Scientist: The target is a stress responsive A/B barrel domain protein from Acidithrix, possibly just one domain of it. The site spans helical surfaces and a loop leading into a strand. Our binder is an antibody Fv, numbered sequentially along each chain.

Target: MLRHMVIFKFKEDTDPKAIDLLADELSKFYTGYVGFTKAIRGKDLKLRQGNGDLGICVDFESEQEFRAYADDKDHLELIKNYVAPIIESRAAVQIEI

Starting design: VH: QVQLQESGPGLVAPSQSLSITCTVSGFSLTDYKVNWVRQPPGKGLEWLGMITHTGITYYNSALKSRLSISKDNSKSQVFLKMNSLHTDDTARYYCARSYFFGMAYWGQGTTLTVSS VL: DIVLTQSPASLSASVGETVTITCRASGNEDVNVAWYQQKQGKSPQLLVYSTDKLADGVPSRFSGSGSGTQYSLKINSLQPEDFGSYYCQHSYRSSVTFGGGTKLEIK

Computed backbone of the complex, before any changes:
């Protein structure tokens, strides 16, 4: 089983409504996507200095299912429309679990 | 123009197997997912399964033991096979391309009658 | 698997009225719904995806909404061409499910 983890950091002057909209669209995406076993996402709680702004954790049964997710055209369209306009940086890791 | 078109045998005897072909145009099967959906006469829609752009398949759990979905990317064809047909399998069979968890493009459907 | 309970099963309304069709999901988890229109003898047509987004070419008198287990399709100012059957649908993890349908008849 594969765990995909992502941390987004947004541009400093980003409208908070744009972040809320992205969070809503991600929630809808993961509640509708066929091909994962678990998905968790949420805005950072601001408990420590230097944190990112939004976290995502998605579990897949296989590397094949992760690769299908990574190049899914609907997934890429969501990134283009909601992430790309506000993103400053992205960190990601895939680990075996 | 995105198009999907189903073709199948029309009439099949009980206990035989169904094979339906969905021929697509206007998009690549390596980019998009295709669903199979059926509708018995006068009844609602029932999802049968899906094949992803990378060839992974998912099936309706109630029918999984009788279903097989495959594709040939170079021929732009998706295939539905269903074994051990019952008269309850009489329905119109559709293929449909996914878009954000909905099915934005549908074929016209092909009718299967299972009768002795 | 999640069961979708769609209501009402049938509905009669006049041109110009506003109608609401509901779709209730089993369980306690949020779902993501799509809505379809199917006219007699035709293939289904996507109206709404991702709960509240209109598909291309769908008139703005259609709208989708909902959260949790309750979802709705609203048709404002009903037109003669809106008569037909309506289905909700969700997908989750490894399955896709349709609601039982609503037949909308023009009075």
């Amino acid at each position: 089983m594969l765990r995909h983890m992502v941390i987004f950091k947004f541009k400093e002057d980003t409208d908070p409504k744009a972040i809320d909209l992205l969070a809503d669209e991600l929630s809808k995406f993961y509640t509708g996507y066929v091909g994962f076993t678990k998905a968790i996402r949420g805005k950072d709680l601001k408990l420590r200095q230097g944190n990112g702004d939004l976290g995502i954790c998605v579990d897949f049964e296989s590397e094949q299912e992760f690769r299908a997710y990574a190049d899914d055209k609907d997934h890429l369209e969501l990134i283009k429309n909601y992430v790309a306009p506000i993103i400053e940086s992205r960190a990601a890791v895939q680990i075996e679990i | 123009q995105v198009q999907l078109q189903e073709s199948g045998p029309g009439l099949v005897a009980p206990s035989q197997s169904l094979s339906i072909t969905c021929t697509v145009s206007g998009f690549s099967l390596t980019d998009y997912k295709v669903n199979w959906v059926r509708q018995p006469p006068g009844k609602g829609l029932e999802w049968l399964g899906m094949i992803t752009h990378t060839g992974i398949t998912y099936y309706n759990s109630a029918l999984k033991s009788r279903l097989s979905i495959s594709k040939d990317n170079s021929k732009s064809q998706v295939f539905l096979k269903m074994n051990s047909l019952h008269t309850d399998d009489t329905a119109r069979y559709y293929c449909a391309r996914s878009y954000f968890f909905g099915m934005a493009y549908w074929g016209q459907g092909t009718t299967l009658t299972v009768s002795s | 698997d999640i069961v979708l309970t769609q209501s009402p099963a049938s509905l009669s309304a006049s041109v110009g009225e506003t109608v609401t069709i509901t779709c209730r999901a089993s369980g306690n988890e949020d779902v993501n719904v799509a809505w379809y229109q199917q006219k007699q003898g035709k293939s289904p047509q996507l109206l709404v995806y991702s709960t509240d987004k209109l598909a291309d070419g769908v008139p703005s008198r259609f709208s989708g909404s909902g959260s949790g287990t309750q979802y709705s399709l609203k048709i404002n100012s009903l037109q003669p061409e809106d008569f037909g059957s309506y289905y909700c649908q969700h997908s989750y993890r490894s399955s896709v499910t349709f609601g039982g349908g609503t037949k909308l008849e023009i009075k």

Colleague: Every structure and binding effect here is inferred by computation, not observed.

Scientist: Take VL S50W+K53W+R93W. S50 grazes target K28, K53 bonds to E25 and Y82, and R93 to the backbone of G35 and T37. Would you expect this to help?

Colleague: No, it should hinder engagement. W50 gains contacts with E25, K28 and F29, but W53 gives up the E25 salt bridge and W93 moves its backbone bond to G32. The added packing may not repay those polar losses.

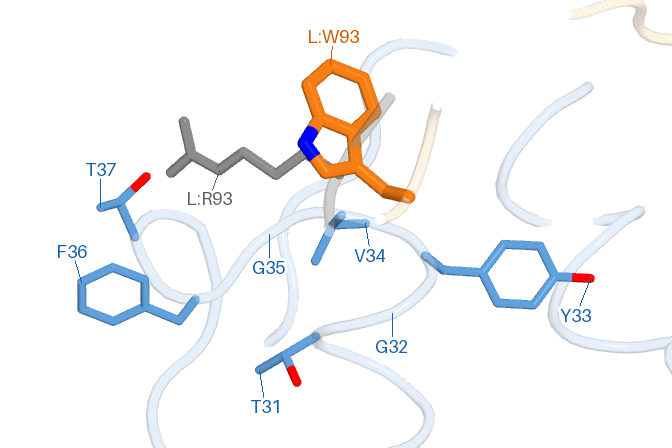
VL R93W near target G32 to T37, with the old side chain gray, the new one orange and target residues blue. Dashes in these pictures mark polar contacts in a single prediction; some don't hold up in repeat predictions, and the text doesn't count them.

Scientist: VL S50Y alone, at that spot grazing target K28: keep or toss?

Colleague: Keep; predicted binding improves, making this the incumbent. Tyrosine lies against E25, K28 and F29 and hydrogen-bonds to the backbone of E25 and F29. It probably fills space that serine leaves empty.

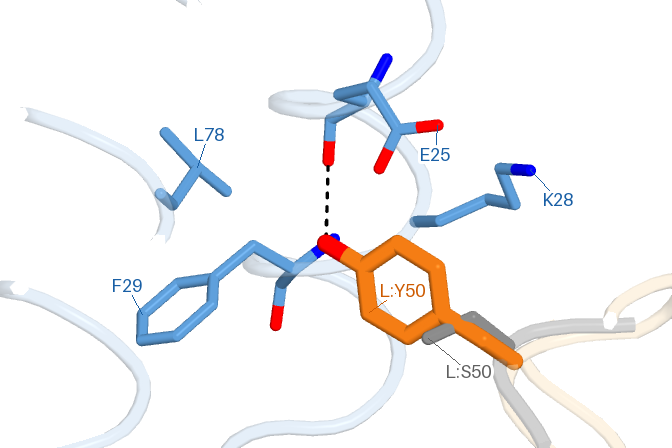
VL S50Y with target E25, K28 and F29.

Scientist: Tell me if VH D31S + VL N32H compromises binding. D31 forms a salt bridge with target K73; N32 bonds to K28's backbone and touches T31.

Colleague: Yes, severely, in the prediction. Both new residues keep some packing, but the salt bridge and hydrogen bond disappear. Either loss could be responsible.

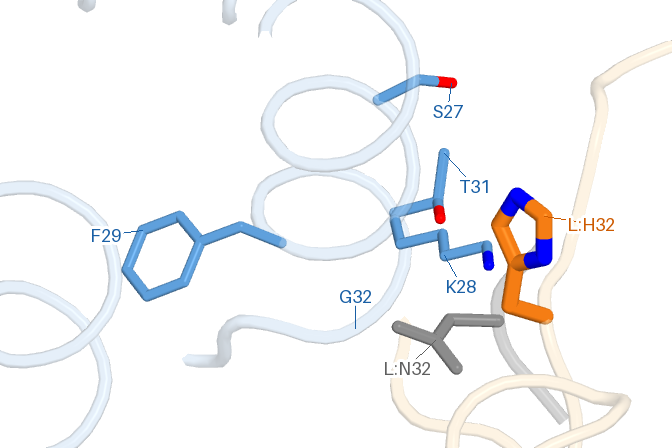
VL N32H with target K28, T31 and G32.

Scientist: VH K33R + VL N32R replaces that asparagine and the lysine paired with target D72. Stronger or weaker than the incumbent?

Colleague: Much weaker, as modelled. VH R33 rests on target Y33 without pairing with D72, and VL R32 finds no stable partner. Keeping a charge evidently doesn't guarantee keeping its salt bridge.

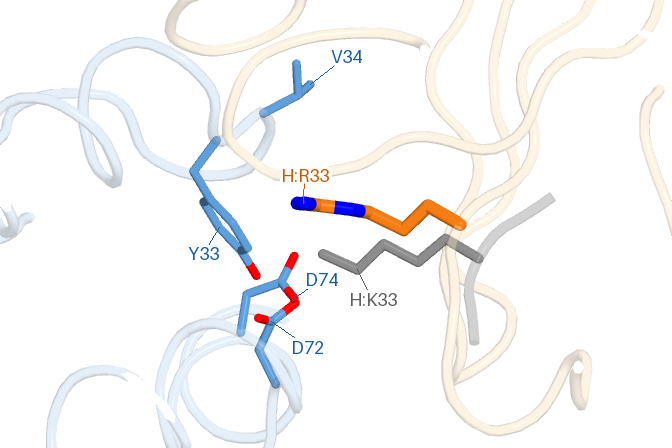
VH K33R with target Y33, D72 and D74.

Scientist: True or false: VH H53N + VL V31L weakens binding. H53 hydrogen-bonds to target D71 and A68's backbone and touches D72; V31 brushes T31.

Colleague: True, the predicted drop is large. N53 retains only packing on A68, while L31 stays peripheral. I suspect the lost histidine bonds, though the mutations aren't separated.

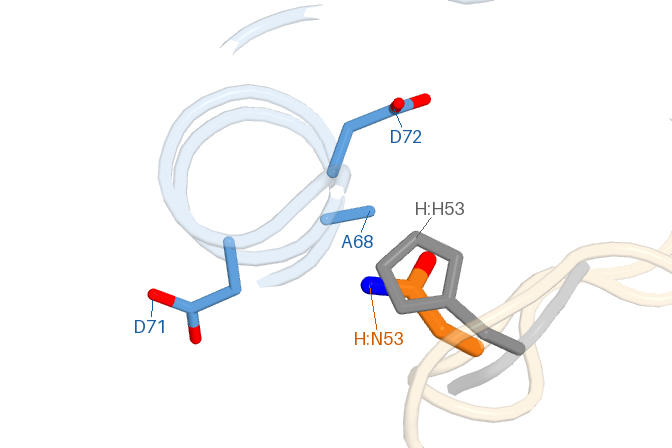
VH H53N with target A68, D71 and D72.

Scientist: Would you expect VH K33I+I56H+F100N to help? K33 pairs with target D72, I56 lies against Q64 and E65, and F100 contacts D74 and E77.

Colleague: No, it should greatly hinder engagement. No reliable pose emerges, so the new contacts are unknown. Removing a charge and changing hydrophobic packing together may be too disruptive.

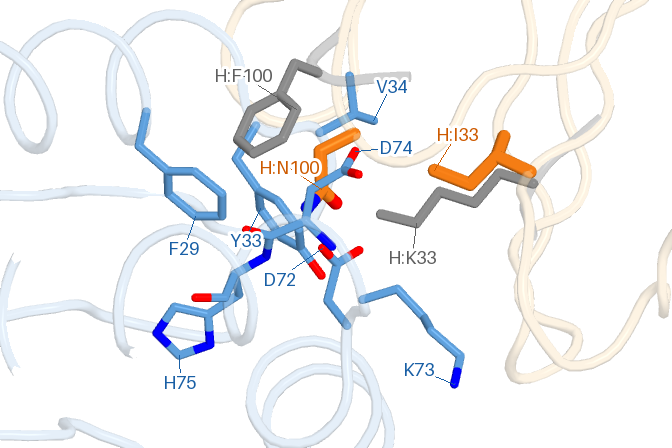
VH F100N+K33I laid onto the earlier design's pose, near target Y33, D72 and D74.

Scientist: VL D30I+R93H: keep or toss? D30 skims target T31, and R93 bonds to the backbone of G35 and T37.

Colleague: Toss; computed binding worsens. I30 settles against T31. H93 keeps the G35 bond but merely touches T37, a possible cause of the decline.

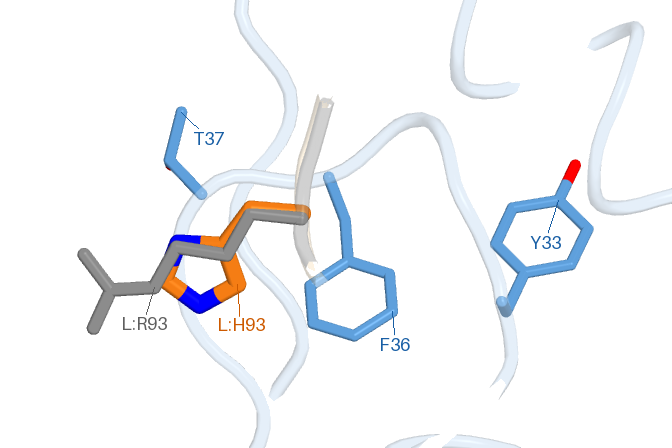
VL R93H with target Y33, F36 and T37.

Scientist: Tell me if VL D30E+S94T compromises binding. The old residues only graze target T31 and V34, respectively.

Colleague: Yes, it's predicted to. E30 now packs against T31 and T94 still grazes V34, so the contacts don't explain it.

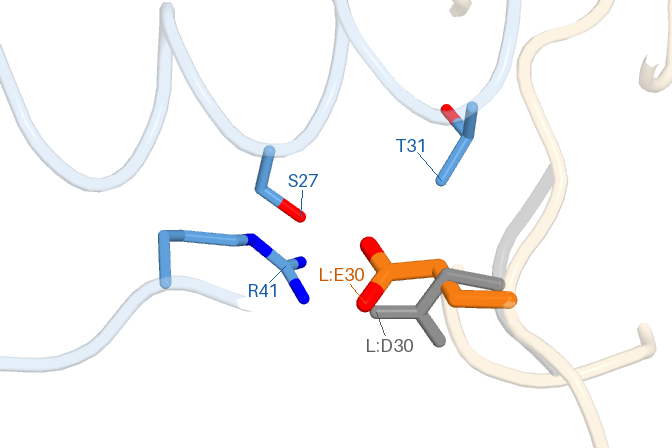
VL D30E with target S27, T31 and R41.

Scientist: Is VL R93K, replacing the arginine bonded to target G35 and T37, stronger or weaker?

Colleague: Neither; it's modelled about on par, so the incumbent stays. K93 loses the T37 bond but pairs backbone to backbone with Y33 and G35, perhaps an even trade.

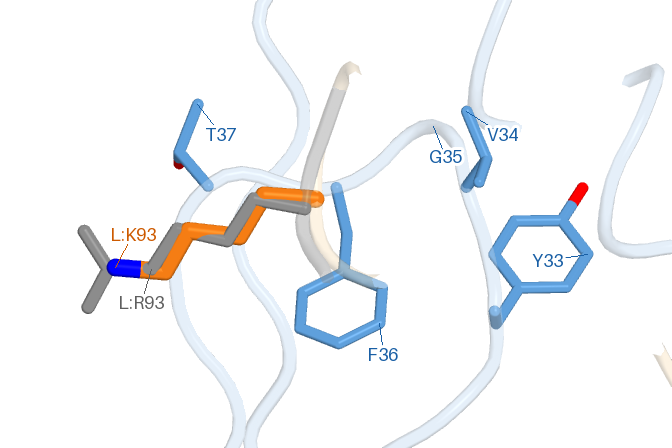
VL R93K with target Y33, G35 and T37.

Scientist: True or false: VL K53Y weakens binding. The lysine pairs with target E25 but sits near the like-charged K28.

Colleague: True, by prediction. Tyrosine rests on K28, the salt bridge goes, and VL N32 loses its hold on K28's backbone. The attraction to E25 apparently outweighs the nearby repulsion.

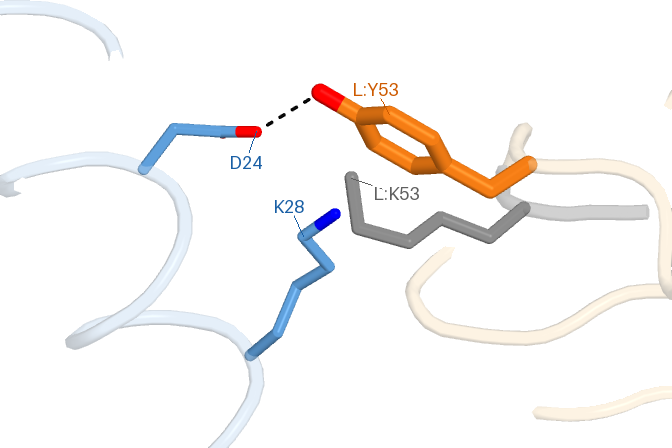
VL K53Y near target D24 and K28, with the old binder laid onto the new pose.

Scientist: Would you expect VH F101N + VL N32S to help? F101 covers target F29, G32 and Y33; N32 contacts K28 and T31.

Colleague: Yes, it should help, and both mutations carry forward. N101 touches only G32, but VL S32 hydrogen-bonds to T31 and the backbone of K28 and G32. Smaller side chains may let this helix sit closer, though neither mutation earns the credit alone.

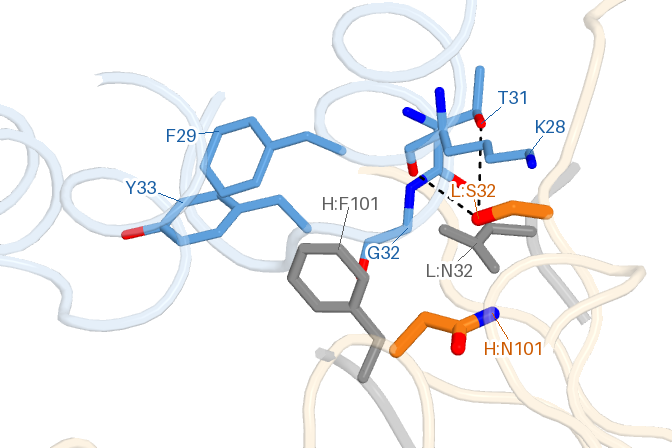
VL N32S and VH F101N with target K28, F29, T31, G32 and Y33.

Scientist: VL S91G, where serine rests on target G32: keep or toss?

Colleague: Either; predicted binding is about the same, and serine stays. Glycine only skims T31 through V34, suggesting this side chain contributes little.

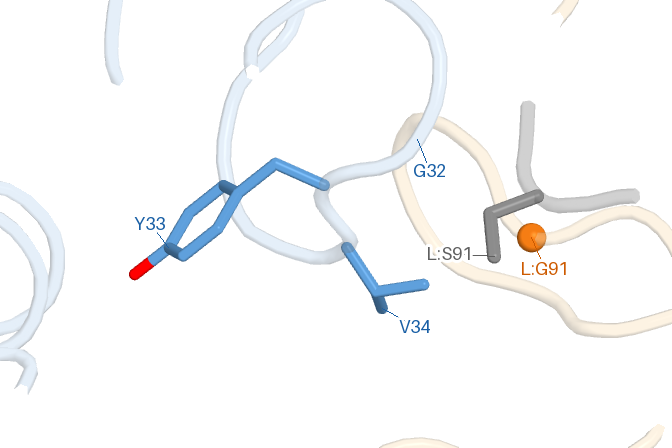
VL S91G with target G32, Y33 and V34.

Scientist: Tell me if VH Y58L + VL S32N+K53H compromises binding. Y58 covers target V34 and G35 and bonds to E65, S32 bonds around T31, and K53 pairs with E25.

Colleague: Yes, heavily, as computed. L58 keeps only V34, N32 loses the bonds to T31 and G32, and H53 offers E25 a hydrogen bond instead of a salt bridge. Any of these could contribute.

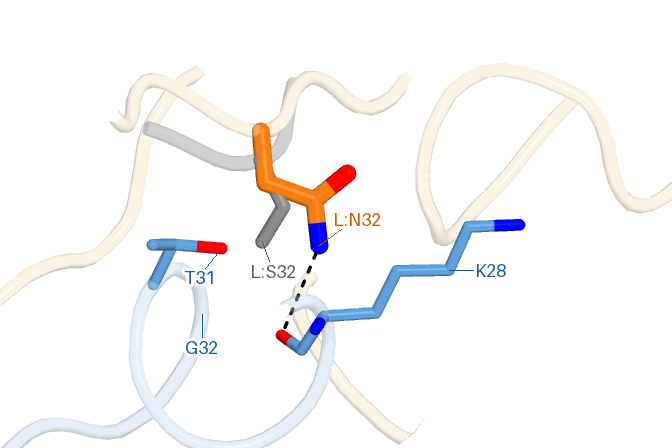
VL S32N with target K28, T31 and G32.

Scientist: VH Y58E + VL Y50F changes that same tyrosine and the one lying on target K28 and F29. Stronger or weaker?

Colleague: Far weaker, in the prediction. F50 keeps its packing, but E58 puts a negative charge beside E65, where tyrosine made a hydrogen bond. Repulsion is plausible, though VL S32 also loses bonds to T31.

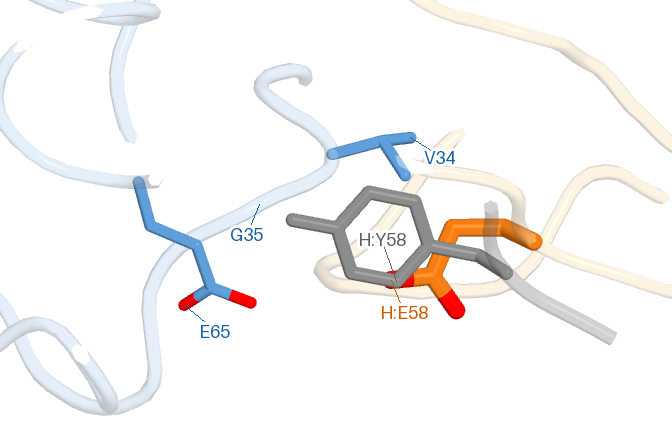
VH Y58E with target V34, G35 and E65.

Scientist: True or false: VH Y32S + VL V31M+R93K weakens binding. Y32 leans on target K73, V31 brushes T31, and R93 holds G35 and T37.

Colleague: False; predicted binding strengthens, and this candidate becomes the incumbent. VH S32 hydrogen-bonds to K73, M31 stays peripheral, and K93 pairs with the backbone of Y33, G35 and F36. The new bonds may explain it, but R93K alone was neutral in an earlier background.

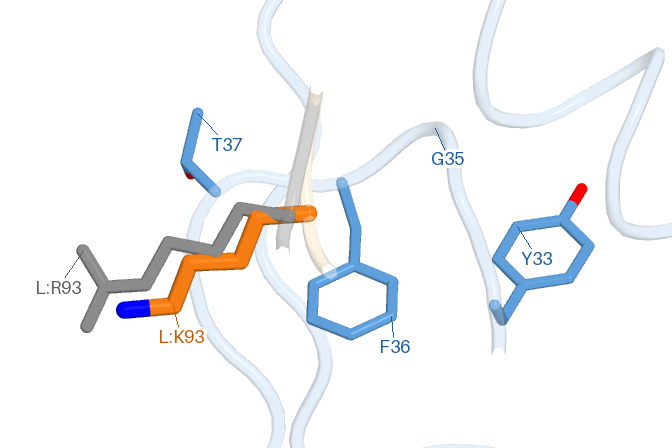
VL R93K with target Y33, G35, F36 and T37.

Scientist: Would you expect VH Y58G + VL D52E to help? Y58 contacts target V34, G35 and E65, and D52 pairs with K28.

Colleague: No, it should hinder engagement sharply. Neither replacement holds a contact, the pose shifts, and VH K33 and H53 lose their bonds to D72 and D71. The original residues may anchor the orientation.

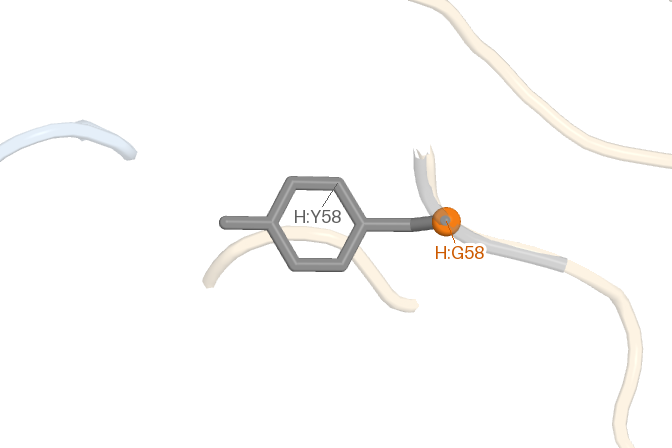
VH Y58G, with the old binder laid onto the new pose and no target residue near enough to draw.

Scientist: VL K93Y, replacing the lysine paired with target Y33, G35 and F36: keep or toss?

Colleague: Either; modelled binding barely moves, so lysine stays. Tyrosine keeps the G35 backbone bond and lies along F36, T37 and K38. Packing may offset the lost bonds, and positive charge seems dispensable here.

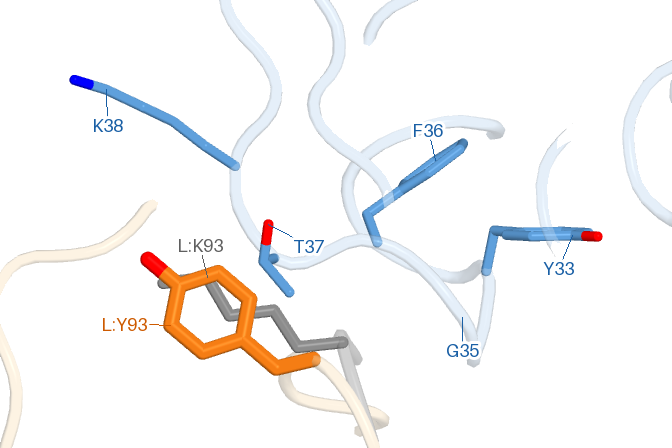
VL K93Y with target G35, F36, T37 and K38.

Scientist: Tell me if VL S94M compromises binding. The serine just grazes target V34.

Colleague: No, predicted binding is intact but no better, so serine stays. Methionine reaches toward F36, T37, E61 and E65, probably too loosely to matter.

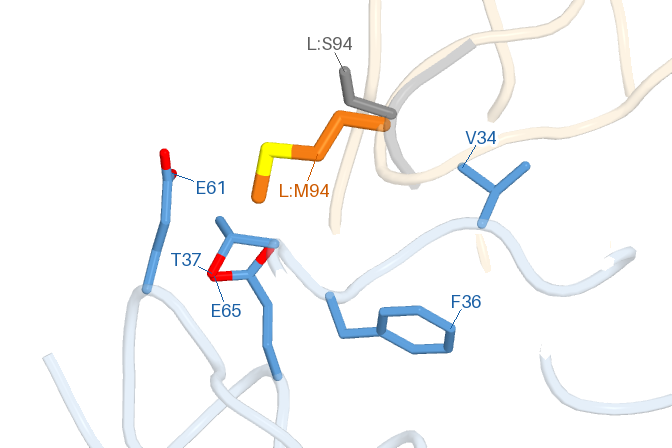
VL S94M with target V34, F36, T37, E61 and E65.

Scientist: Which design is best overall?

Colleague: The one carrying VH Y32S+F101N and VL V31M+N32S+S50Y+R93K. It's predicted to bind far better than the start, with a confidently modelled interface.

Final design: VH: QVQLQESGPGLVAPSQSLSITCTVSGFSLTDSKVNWVRQPPGKGLEWLGMITHTGITYYNSALKSRLSISKDNSKSQVFLKMNSLHTDDTARYYCARSYFNGMAYWGQGTTLTVSS VL: DIVLTQSPASLSASVGETVTITCRASGNEDMSVAWYQQKQGKSPQLLVYYTDKLADGVPSRFSGSGSGTQYSLKINSLQPEDFGSYYCQHSYKSSVTFGGGTKLEIK

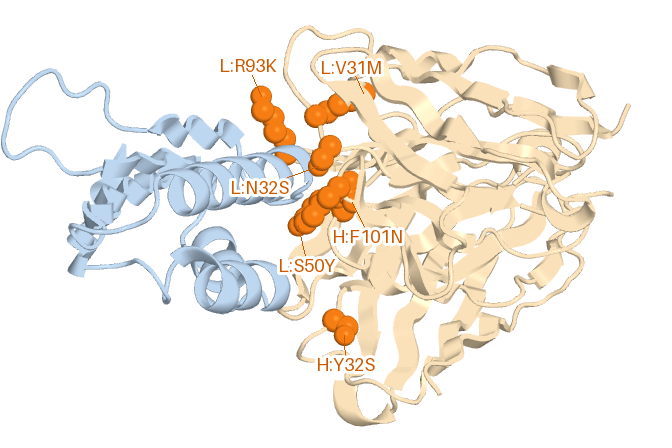
The final complex, with the target pale blue, the binder pale orange and side chains that differ from the start as orange spheres.

Scientist: So what does this target want from a binder?

Colleague: The predictions favor matched charges: VH D31 and K33 facing target K73 and D72, and VL D52 and K53 facing K28 and E25. They favor tyrosine at VL 50 against K28 and F29, tyrosine at VH 58 spanning V34 and E65, and histidine at VH 53 bonding to A68 and D71. Small polar residues appear to suit VL 32, beside T31, and VH 32, beside K73. VL 93 works largely through backbone pairing around G35 and accepts arginine, lysine or tyrosine.

They argue against trading salt bridges for aromatic packing, putting bulk at VL 32, or replacing VH Y58, especially with an acid beside E65. Much of this rests on combined mutations; the clearest single-mutation lessons are to put tyrosine at VL 50 and keep lysine at VL 53.